Refining a minibinder against ClpS

Our target is ClpS, the adapter protein of the ATP-dependent Clp protease, from Alphaproteobacteria: MLDDERDLTTETKVRTERPKLYKVILLNDDFTPREFVTKVLQAVFRMGESEALGVMMTAHRRGACVVAVFTREVAEEKAKTATELGRQAGFPLTFTTEREE

We start from this 75-residue minibinder: MDYRREIRRLLRYIRSAIRRLKREGDEDELRNLRRMLRFYRSKKTLKEKYWALKAVEWKVELALLDVEERKRRRR

Co-folded model of the target and the binder:
């Protein structure tokens, strides 16, 4: 199928693949308890407690904080999963995505 | 969990912290804390009241840290 097509052209196309990266962003909210936000950051983004605290402090001070950077599909999946965990628990926890420059 | 006991503990802490924030804190943060306390008062069950107060506790802690950080930088 691709045996004879693995020439320079195929490799040239592969070489131009730099994945576009997307930030996952935690939005500040006043109603989701710290303990729940920490659990989500640990479970979905593999953060330690100290890093999670820093993220939550930044979101409080600035309105938002970048949590992680992934390829588009992964970033969107993780933001959706984390936001849905909040919704299922009755909290307005929100993660969004934004293209990294 | 004993929600009544925890609610009493949280209220004592939050009241004390708010007195300090009235002297040393940001008025926008105080206004937001008052809004959050109104939300807490609107809750019907002890469990809901507890979690609403945990959110207030967190924002109070952050506000107090901001006060301490500003004081440290000026010294």
């Amino acid at each position: 199928m691709l045996d004879d097509e693995r020439d320079l052209t195929t490799e040239t196309k592969v070489r131009t693949e730099r994945p576009k990266l997307y930030k996952v962003i935690l939005l500040n909210d006043d109603f989701t308890p710290r303990e729940f936000v920490t659990k989500v950051l640990q479970a979905v983004f593999r953060m330690g407690e100290s890093e999670a605290l820093g993220v939550m402090m930044t979101a409080h001070r600035r309105g938002a904080c970048v949590v992680a950077v992934f390829t588009r599909e992964v970033a969107e999946e993780k933001a959706k999963t984390a936001t849905e965990l909040g919704r299922q628990a009755g909290f307005p926890l929100t993660f969004t995505t934004e293209r990294e420059e | 969990m004993d929600y009544r006991r925890e609610i009493r503990r949280l209220l004592r802490y939050i009241r004390s912290a708010i007195r300090r924030l009235k002297r040393e804190g940001d008025e926008d943060e105080l206004r937001n804390l008052r809004r959050m306390l109104r939300f807490y008062r609107s809750k019907k069950t002890l469990k809901e009241k507890y979690w609403a107060l945990k959110a207030v506790e967190w924002k109070v802690e952050l506000a107090l840290l901001d006060v301490e950080e500003r004081k440290r930088r000026r010294r």

The site has two parts. One is a target loop carrying Asp30, Phe31, Thr32 and Pro33, which leads into a helix at Arg34 and Glu35. The other is a helical surface where the target's nonpolar Leu53, Met56 and Met57 lie alongside His60 and Arg61. The binder's second helix faces the loop, while its third helix reaches both parts.

Every structure and every effect on binding here comes from computation, not experiment. At each step, a script mutates the best binder so far, which we call the template.

We begin with Met36Leu + Asp66Tyr. Met36, in the binder's second helix, rests against the target's Asp30 and Phe31, and Asp66, in the third, forms a salt bridge with the target's Arg61. Predicted affinity following these mutations turns out much lower. The variant cannot be placed reliably on the target, so we have no new contacts to read. Leucine's branched shape or the loss of a charge could be responsible. We keep the template.

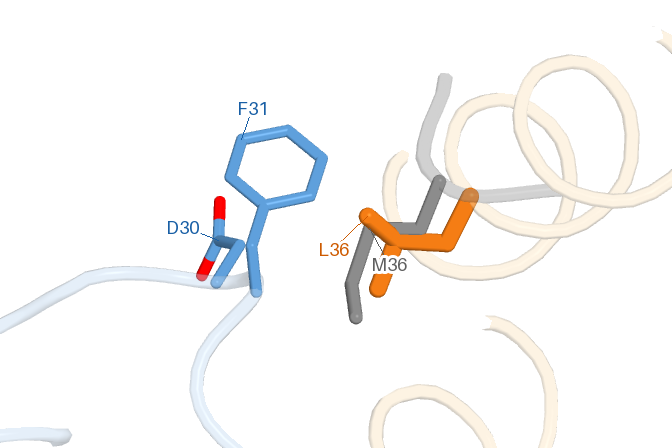
Met36Leu beside the target's Asp30 and Phe31, with the old side chain in gray, the new one in orange and target residues in blue. The close-ups each come from a single predicted structure, whose polar contacts are dashed; the discussion ignores those that don't recur across predictions.

Next comes Arg35Met + Phe39Met, in the second helix. Both original residues touch the target's Phe31, and the arginine also pairs with its Asp30. Our calculations indicate that the mutations disfavor complex formation. No trustworthy arrangement emerges. A positive charge and an aromatic ring go together, and we cannot say which matters more.

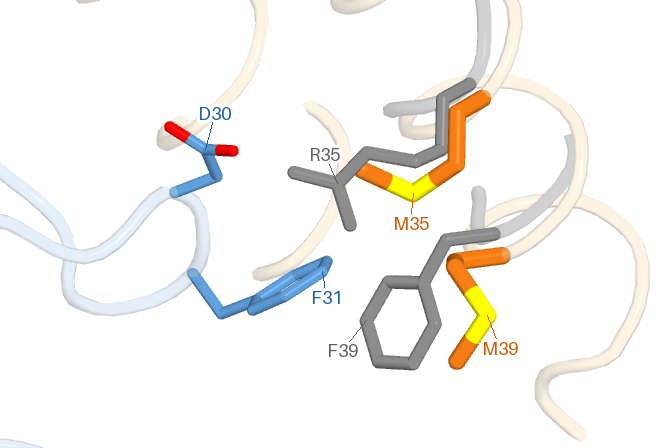
Arg35Met + Phe39Met with the target's Asp30 and Phe31.

Now consider Leu62Phe, in the third helix, where leucine lies against the target's His60. The predicted effect on binding is a large impairment. The model cannot settle on a complex, so we can only suspect that a broad, rigid ring fits this surface less well than leucine.

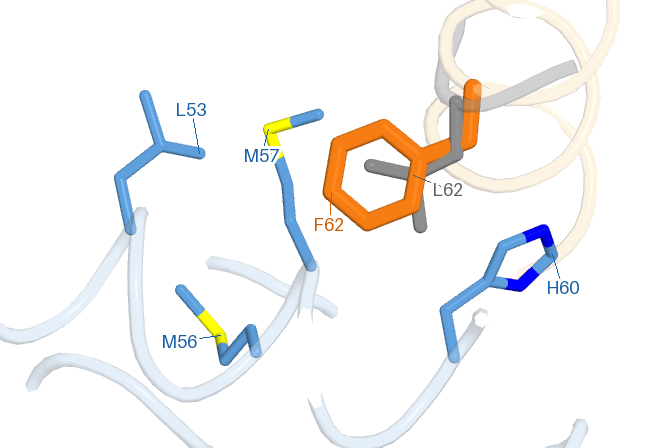
Leu62Phe with the target's Leu53, Met56, Met57 and His60.

One helical turn away is Trp58Phe. The tryptophan touches the target's Arg34 and Leu53, spanning the two parts of the site. On this prediction, the mutation would make binding far weaker. There is no dependable structure, but perhaps the smaller ring cannot cover the same span, even though it remains aromatic.

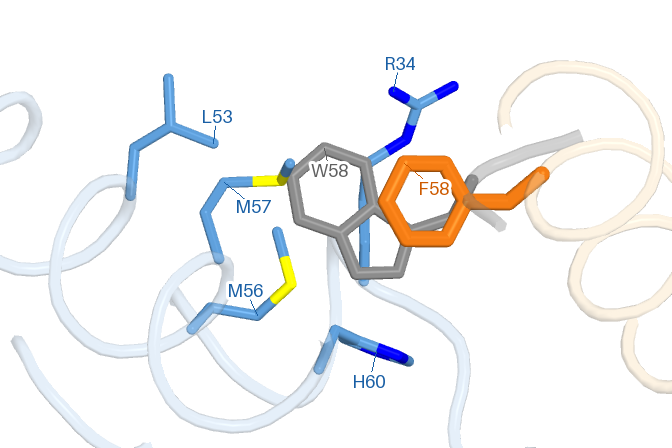
Trp58Phe with the target's Arg34, Leu53, Met56, Met57 and His60.

Leu62Lys replaces the leucine beside the target's His60 with a long, charged side chain. With this mutation, affinity is expected to fall steeply. The binder's placement is uncertain. Plausibly, a positive charge is unwelcome near the target's methionines and Arg61.

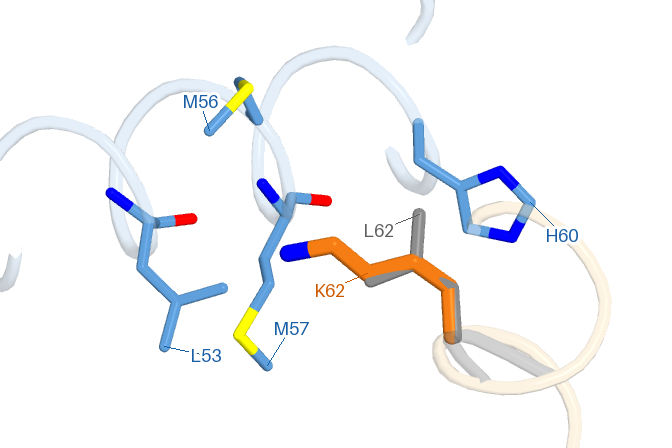
Leu62Lys, laid onto the earlier design's pose, with the target's Leu53, Met56, Met57 and His60.

Trp58Asp puts a small acid in place of the ring that meets the target's Arg34 and Leu53. Computed affinity turns out lower. The aspartate touches the target's Arg34, forms a salt bridge with it and hydrogen-bonds to its backbone, but does not reach Leu53. Elsewhere, binder Lys54 no longer sits near the like charge of Arg34, and binder Lys59 loses its hydrogen bond to the target's Asn28. The new polar contacts may explain why aspartate costs less than phenylalanine, yet they seem unable to replace tryptophan's broad surface.

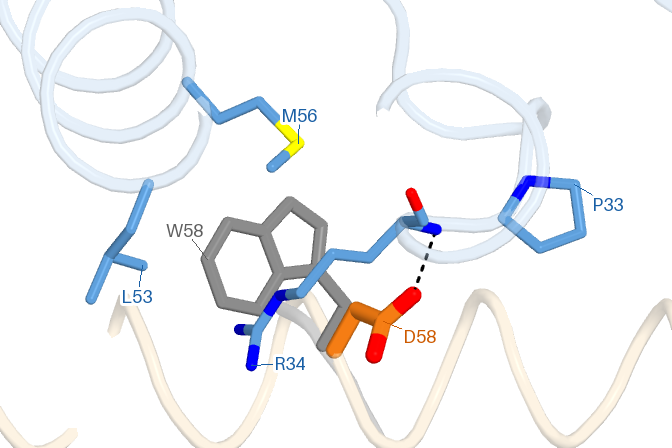
Trp58Asp with the target's Pro33, Arg34, Leu53 and Met56.

We turn to Lys54Gln, also in the third helix. This lysine has mixed surroundings: a salt bridge to the target's Glu35, and the target's positive Arg34 close by. The calculations indicate that the mutation strongly disfavors the complex. They offer no reliable geometry, but the attraction to the glutamate may be worth more than relief from the arginine.

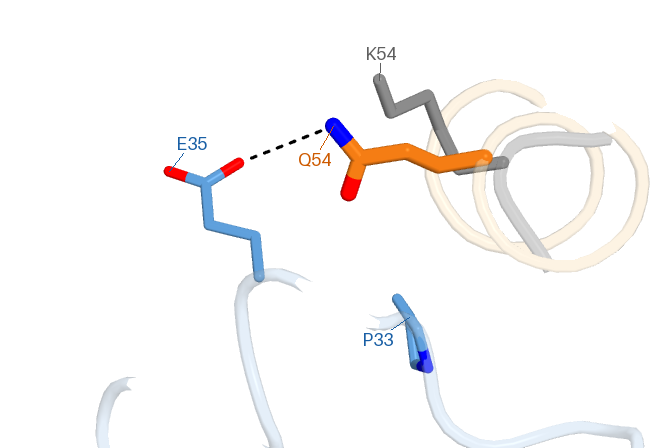
Lys54Gln with the target's Pro33 and Glu35.

Further along that helix, we have Lys59Asn. The lysine hydrogen-bonds to the target's Asn28, His60 and Asp29 backbone, and lies against Asp30 in a salt bridge. The prediction for binding is an improvement, and this variant becomes the template. Asparagine only grazes the target's Asp30 and His60, so the contacts do not explain the gain. One possibility is that confining a flexible lysine and stripping away its water costs more than its bonds repay.

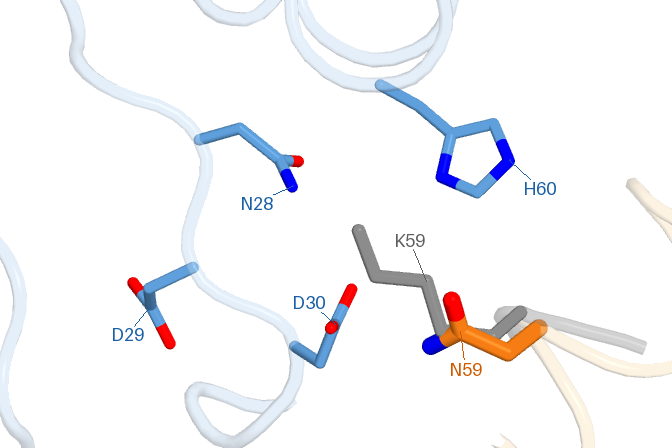
Lys59Asn with the target's Asn28, Asp29, Asp30 and His60.

On this new template, the step is Leu62Phe, with the leucine still against the target's His60. As modelled, it would make binding much weaker. Again no clear complex emerges, suggesting that the shorter side chain at binder position 59 does not help accommodate the ring.

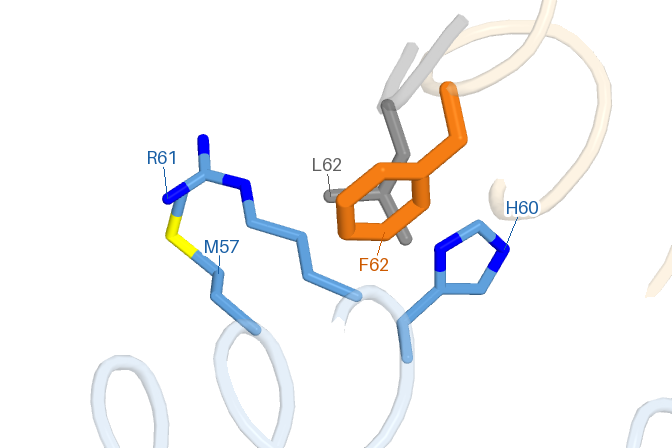
Leu62Phe with the target's Met57, His60 and Arg61.

Lys54Arg + Leu62Val changes the binder's partners for the target's Glu35 and His60, respectively, keeping each in its chemical class. With this pair, predicted affinity drops sharply. We get no dependable contacts and cannot separate the mutations, but preserving charge and hydrophobicity is apparently not enough when length and shape change.

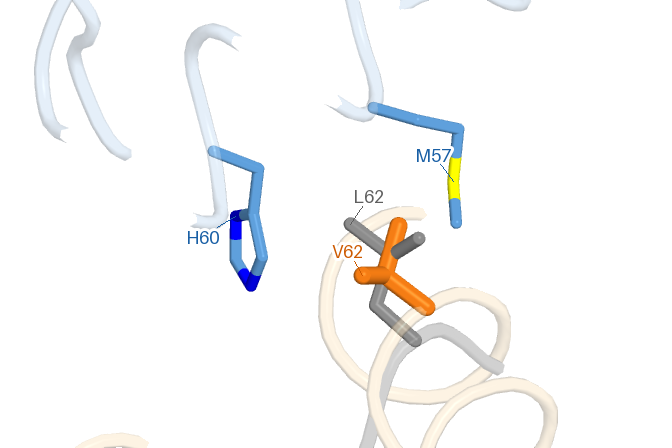
Leu62Val with the target's Met57 and His60.

Back in the second helix, Asn32Arg replaces an asparagine that hydrogen-bonds to the target's Asp30. Modelled affinity comes out lower, so the template stays. The arginine lies along Asp30, forms a salt bridge with it and hydrogen-bonds to the target's His60. These contacts look attractive and leave the loss unexplained.

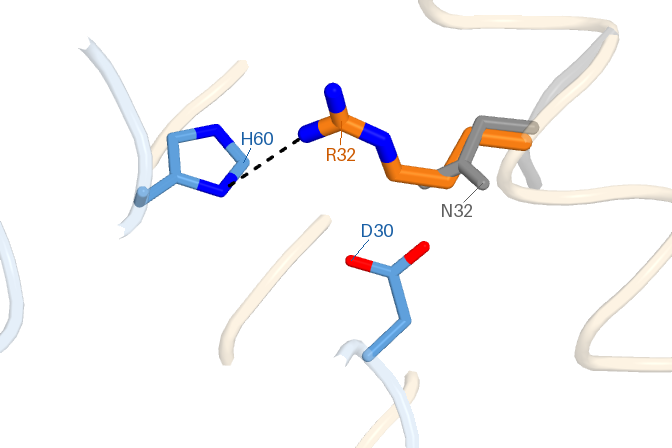
Asn32Arg with the target's Asp30 and His60.

Now we take Met36Gly + Asn59Tyr. The methionine touches the target's Asp30 and Phe31, while the asparagine skims its Asp30 and His60. By our calculations, the pair heavily disfavors complex formation. Glycine hardly reaches Phe31, and tyrosine presses against Asp30 and His60. Binder Ala55 gains contact with the target's Thr32 and Pro33, and binder Asp66 a hydrogen bond to His60. Meanwhile, binder Asn32 loses its bond to Asp30, and binder Trp58 loses a contact it has in this template with the target's Met57. The bulky tyrosine may be shifting the interface, though this step does not isolate it.

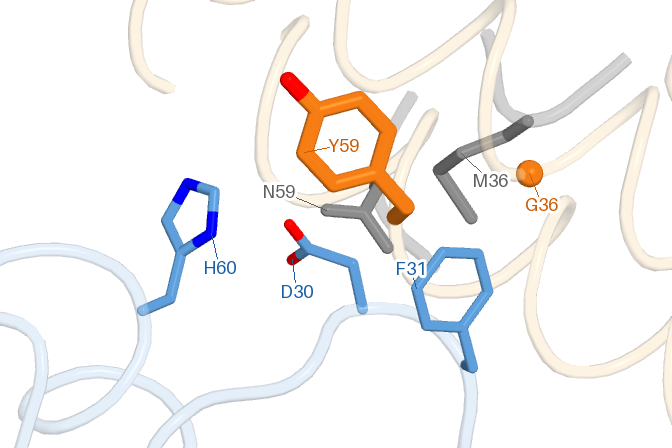
Met36Gly + Asn59Tyr with the target's Asp30, Phe31 and His60.

Phe39His changes a second-helix ring that leans on the target's Phe31. The forecast for binding is an improvement, and we carry the mutation forward. Histidine keeps the contact with Phe31, while binder Asp66 loses its salt bridge to the target's Arg61. A smaller, more polar ring may suit this spot, although the contacts give no clear reason.

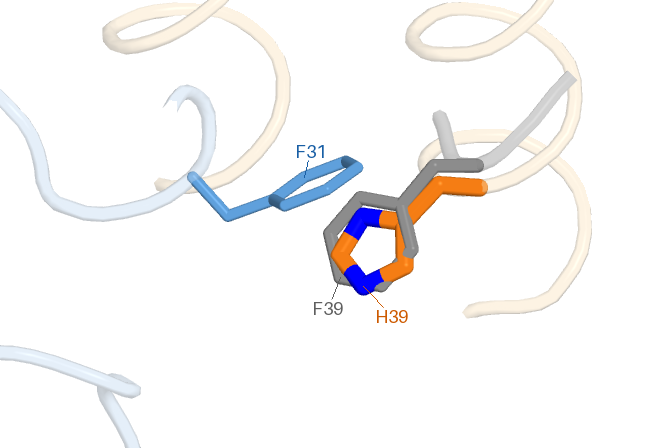
Phe39His with the target's Phe31.

Trp58Gly removes the side chain that now touches the target's Arg34, Leu53 and Met57. On this prediction, binding would be weaker. Glycine retains only a glancing contact with Arg34, and the binder's Arg35 and Met36 both leave the target's Phe31. Binder Glu29 now touches and hydrogen-bonds to the target's His60, and binder Asn59 bonds to its Asp30. The binder seems to resettle without making up for the missing ring.

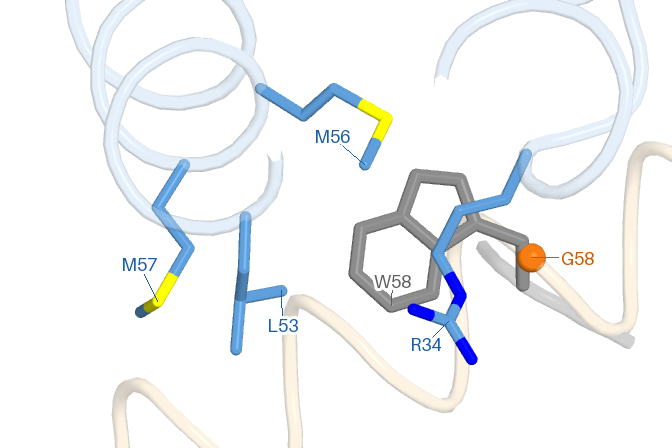
Trp58Gly with the target's Arg34, Leu53, Met56 and Met57.

We then apply Leu62Phe to the current template, where leucine touches the target's Met57 as well as His60. Affinity is expected to decrease greatly. This time we can inspect the complex, and phenylalanine touches the same residues. The difference presumably lies in how well it fits, which the identity of its neighbors cannot tell us.

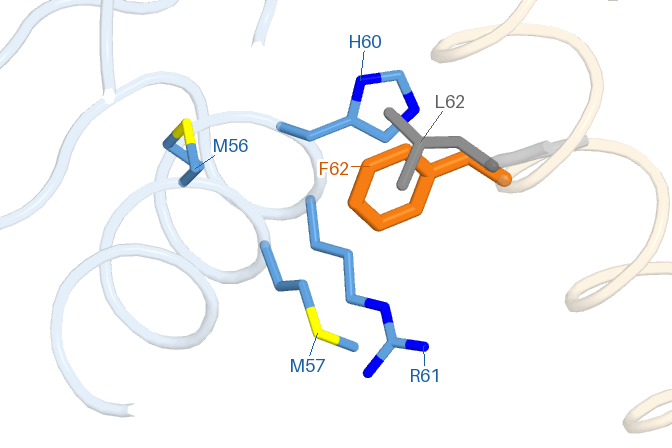
Leu62Phe with the target's Met56, Met57, His60 and Arg61.

Next is Asp26Ala + Asn32Arg. Asp26 sits in a binder loop with no lasting target contact, and Asn32 hydrogen-bonds to the target's Asp30. Predicted affinity turns out higher, and both mutations join the template. Alanine likewise finds no steady partner, while arginine rests against Asp30. Binder Asp66 gains a hydrogen bond to the target's His60, and binder Glu61 loses its salt bridge to the target's Arg34. Recall that Asn32Arg alone was unfavorable before Phe39His arrived. Either that change of background or Asp26Ala could account for the reversal.

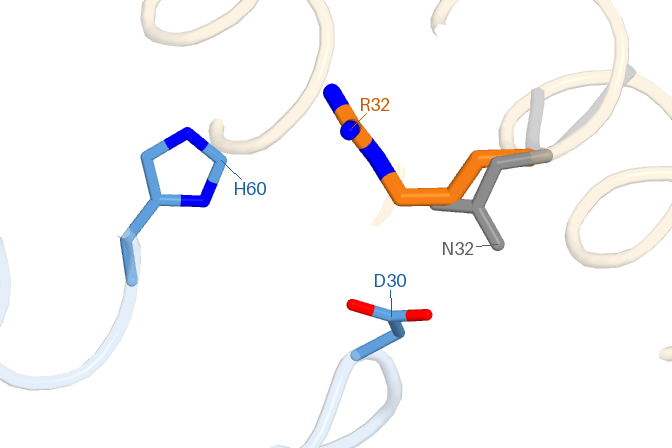
Asn32Arg with the target's Asp30 and His60.

Now Met36Gly comes on its own, removing the side chain that touches the target's Asp30 and Phe31. Our calculations indicate that it favors complex formation, so it enters the template. Glycine merely brushes Phe31, but binder Arg32 gains a salt bridge to Asp30, and the binder's Lys54 and Ala55 meet the target's Pro33. Removing bulk may let the target loop nestle closer. That casts suspicion on the tyrosine in Met36Gly + Asn59Tyr, although the templates differ.

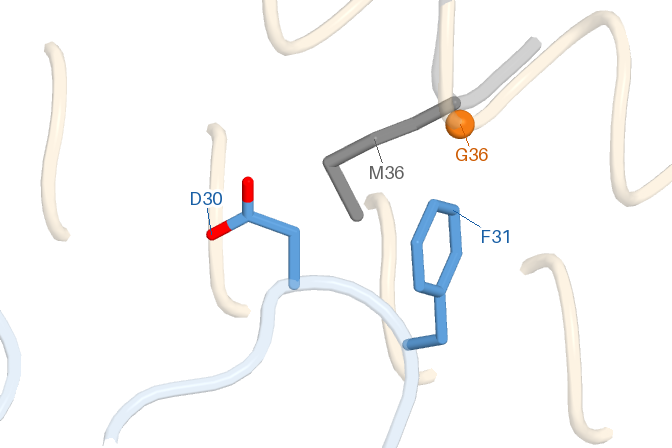
Met36Gly with the target's Asp30 and Phe31.

That gives us the best design of the run: MDYRREIRRLLRYIRSAIRRLKREGAEDELRRLRRGLRHYRSKKTLKEKYWALKAVEWNVELALLDVEERKRRRR

It carries Asp26Ala + Asn32Arg + Met36Gly + Phe39His + Lys59Asn. It is predicted to bind far better than the starting design, and its interface is modelled with confidence.

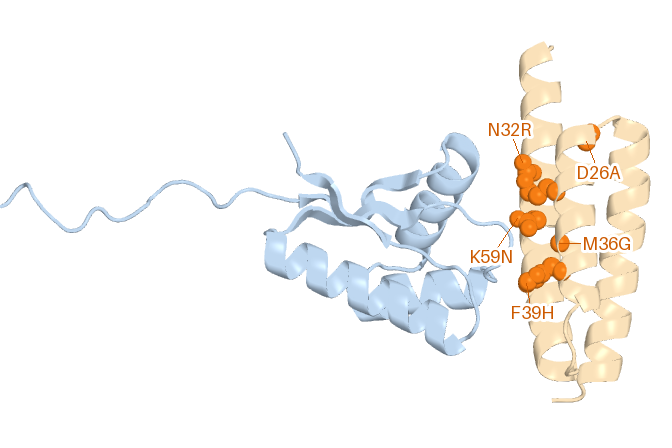
The whole final complex, with the target in pale blue, the binder in pale orange and the side chains that differ from the start as orange spheres.

So what does ClpS want from a binder? Along the binder's third helix, the predictions favor tryptophan at 58 to span the target's Arg34 and Leu53, leucine at 62 against its His60, and lysine at 54 to pair with its Glu35. They prefer a short, neutral asparagine at 59, which ends up hydrogen-bonded to the backbone of the target's Asp30. In support, binder Trp51 meets the target's Pro33 and Phe91, binder Ala55 its Phe31 and Pro33, and binder Asp66 its His60.

Along the second helix, the favored design has arginines at 32 and 35 around the target's Asp30, histidine at 39 against its Phe31, and glycine at 36. The choices at 32 and 36 appear to depend on context, and the arginine at 32 is favored only in designs that also carry Ala26 and His39. Above all, the predictions advise against shrinking the binder's Trp58, neutralizing its Lys54, or putting an aromatic ring or a positive charge in place of its Leu62.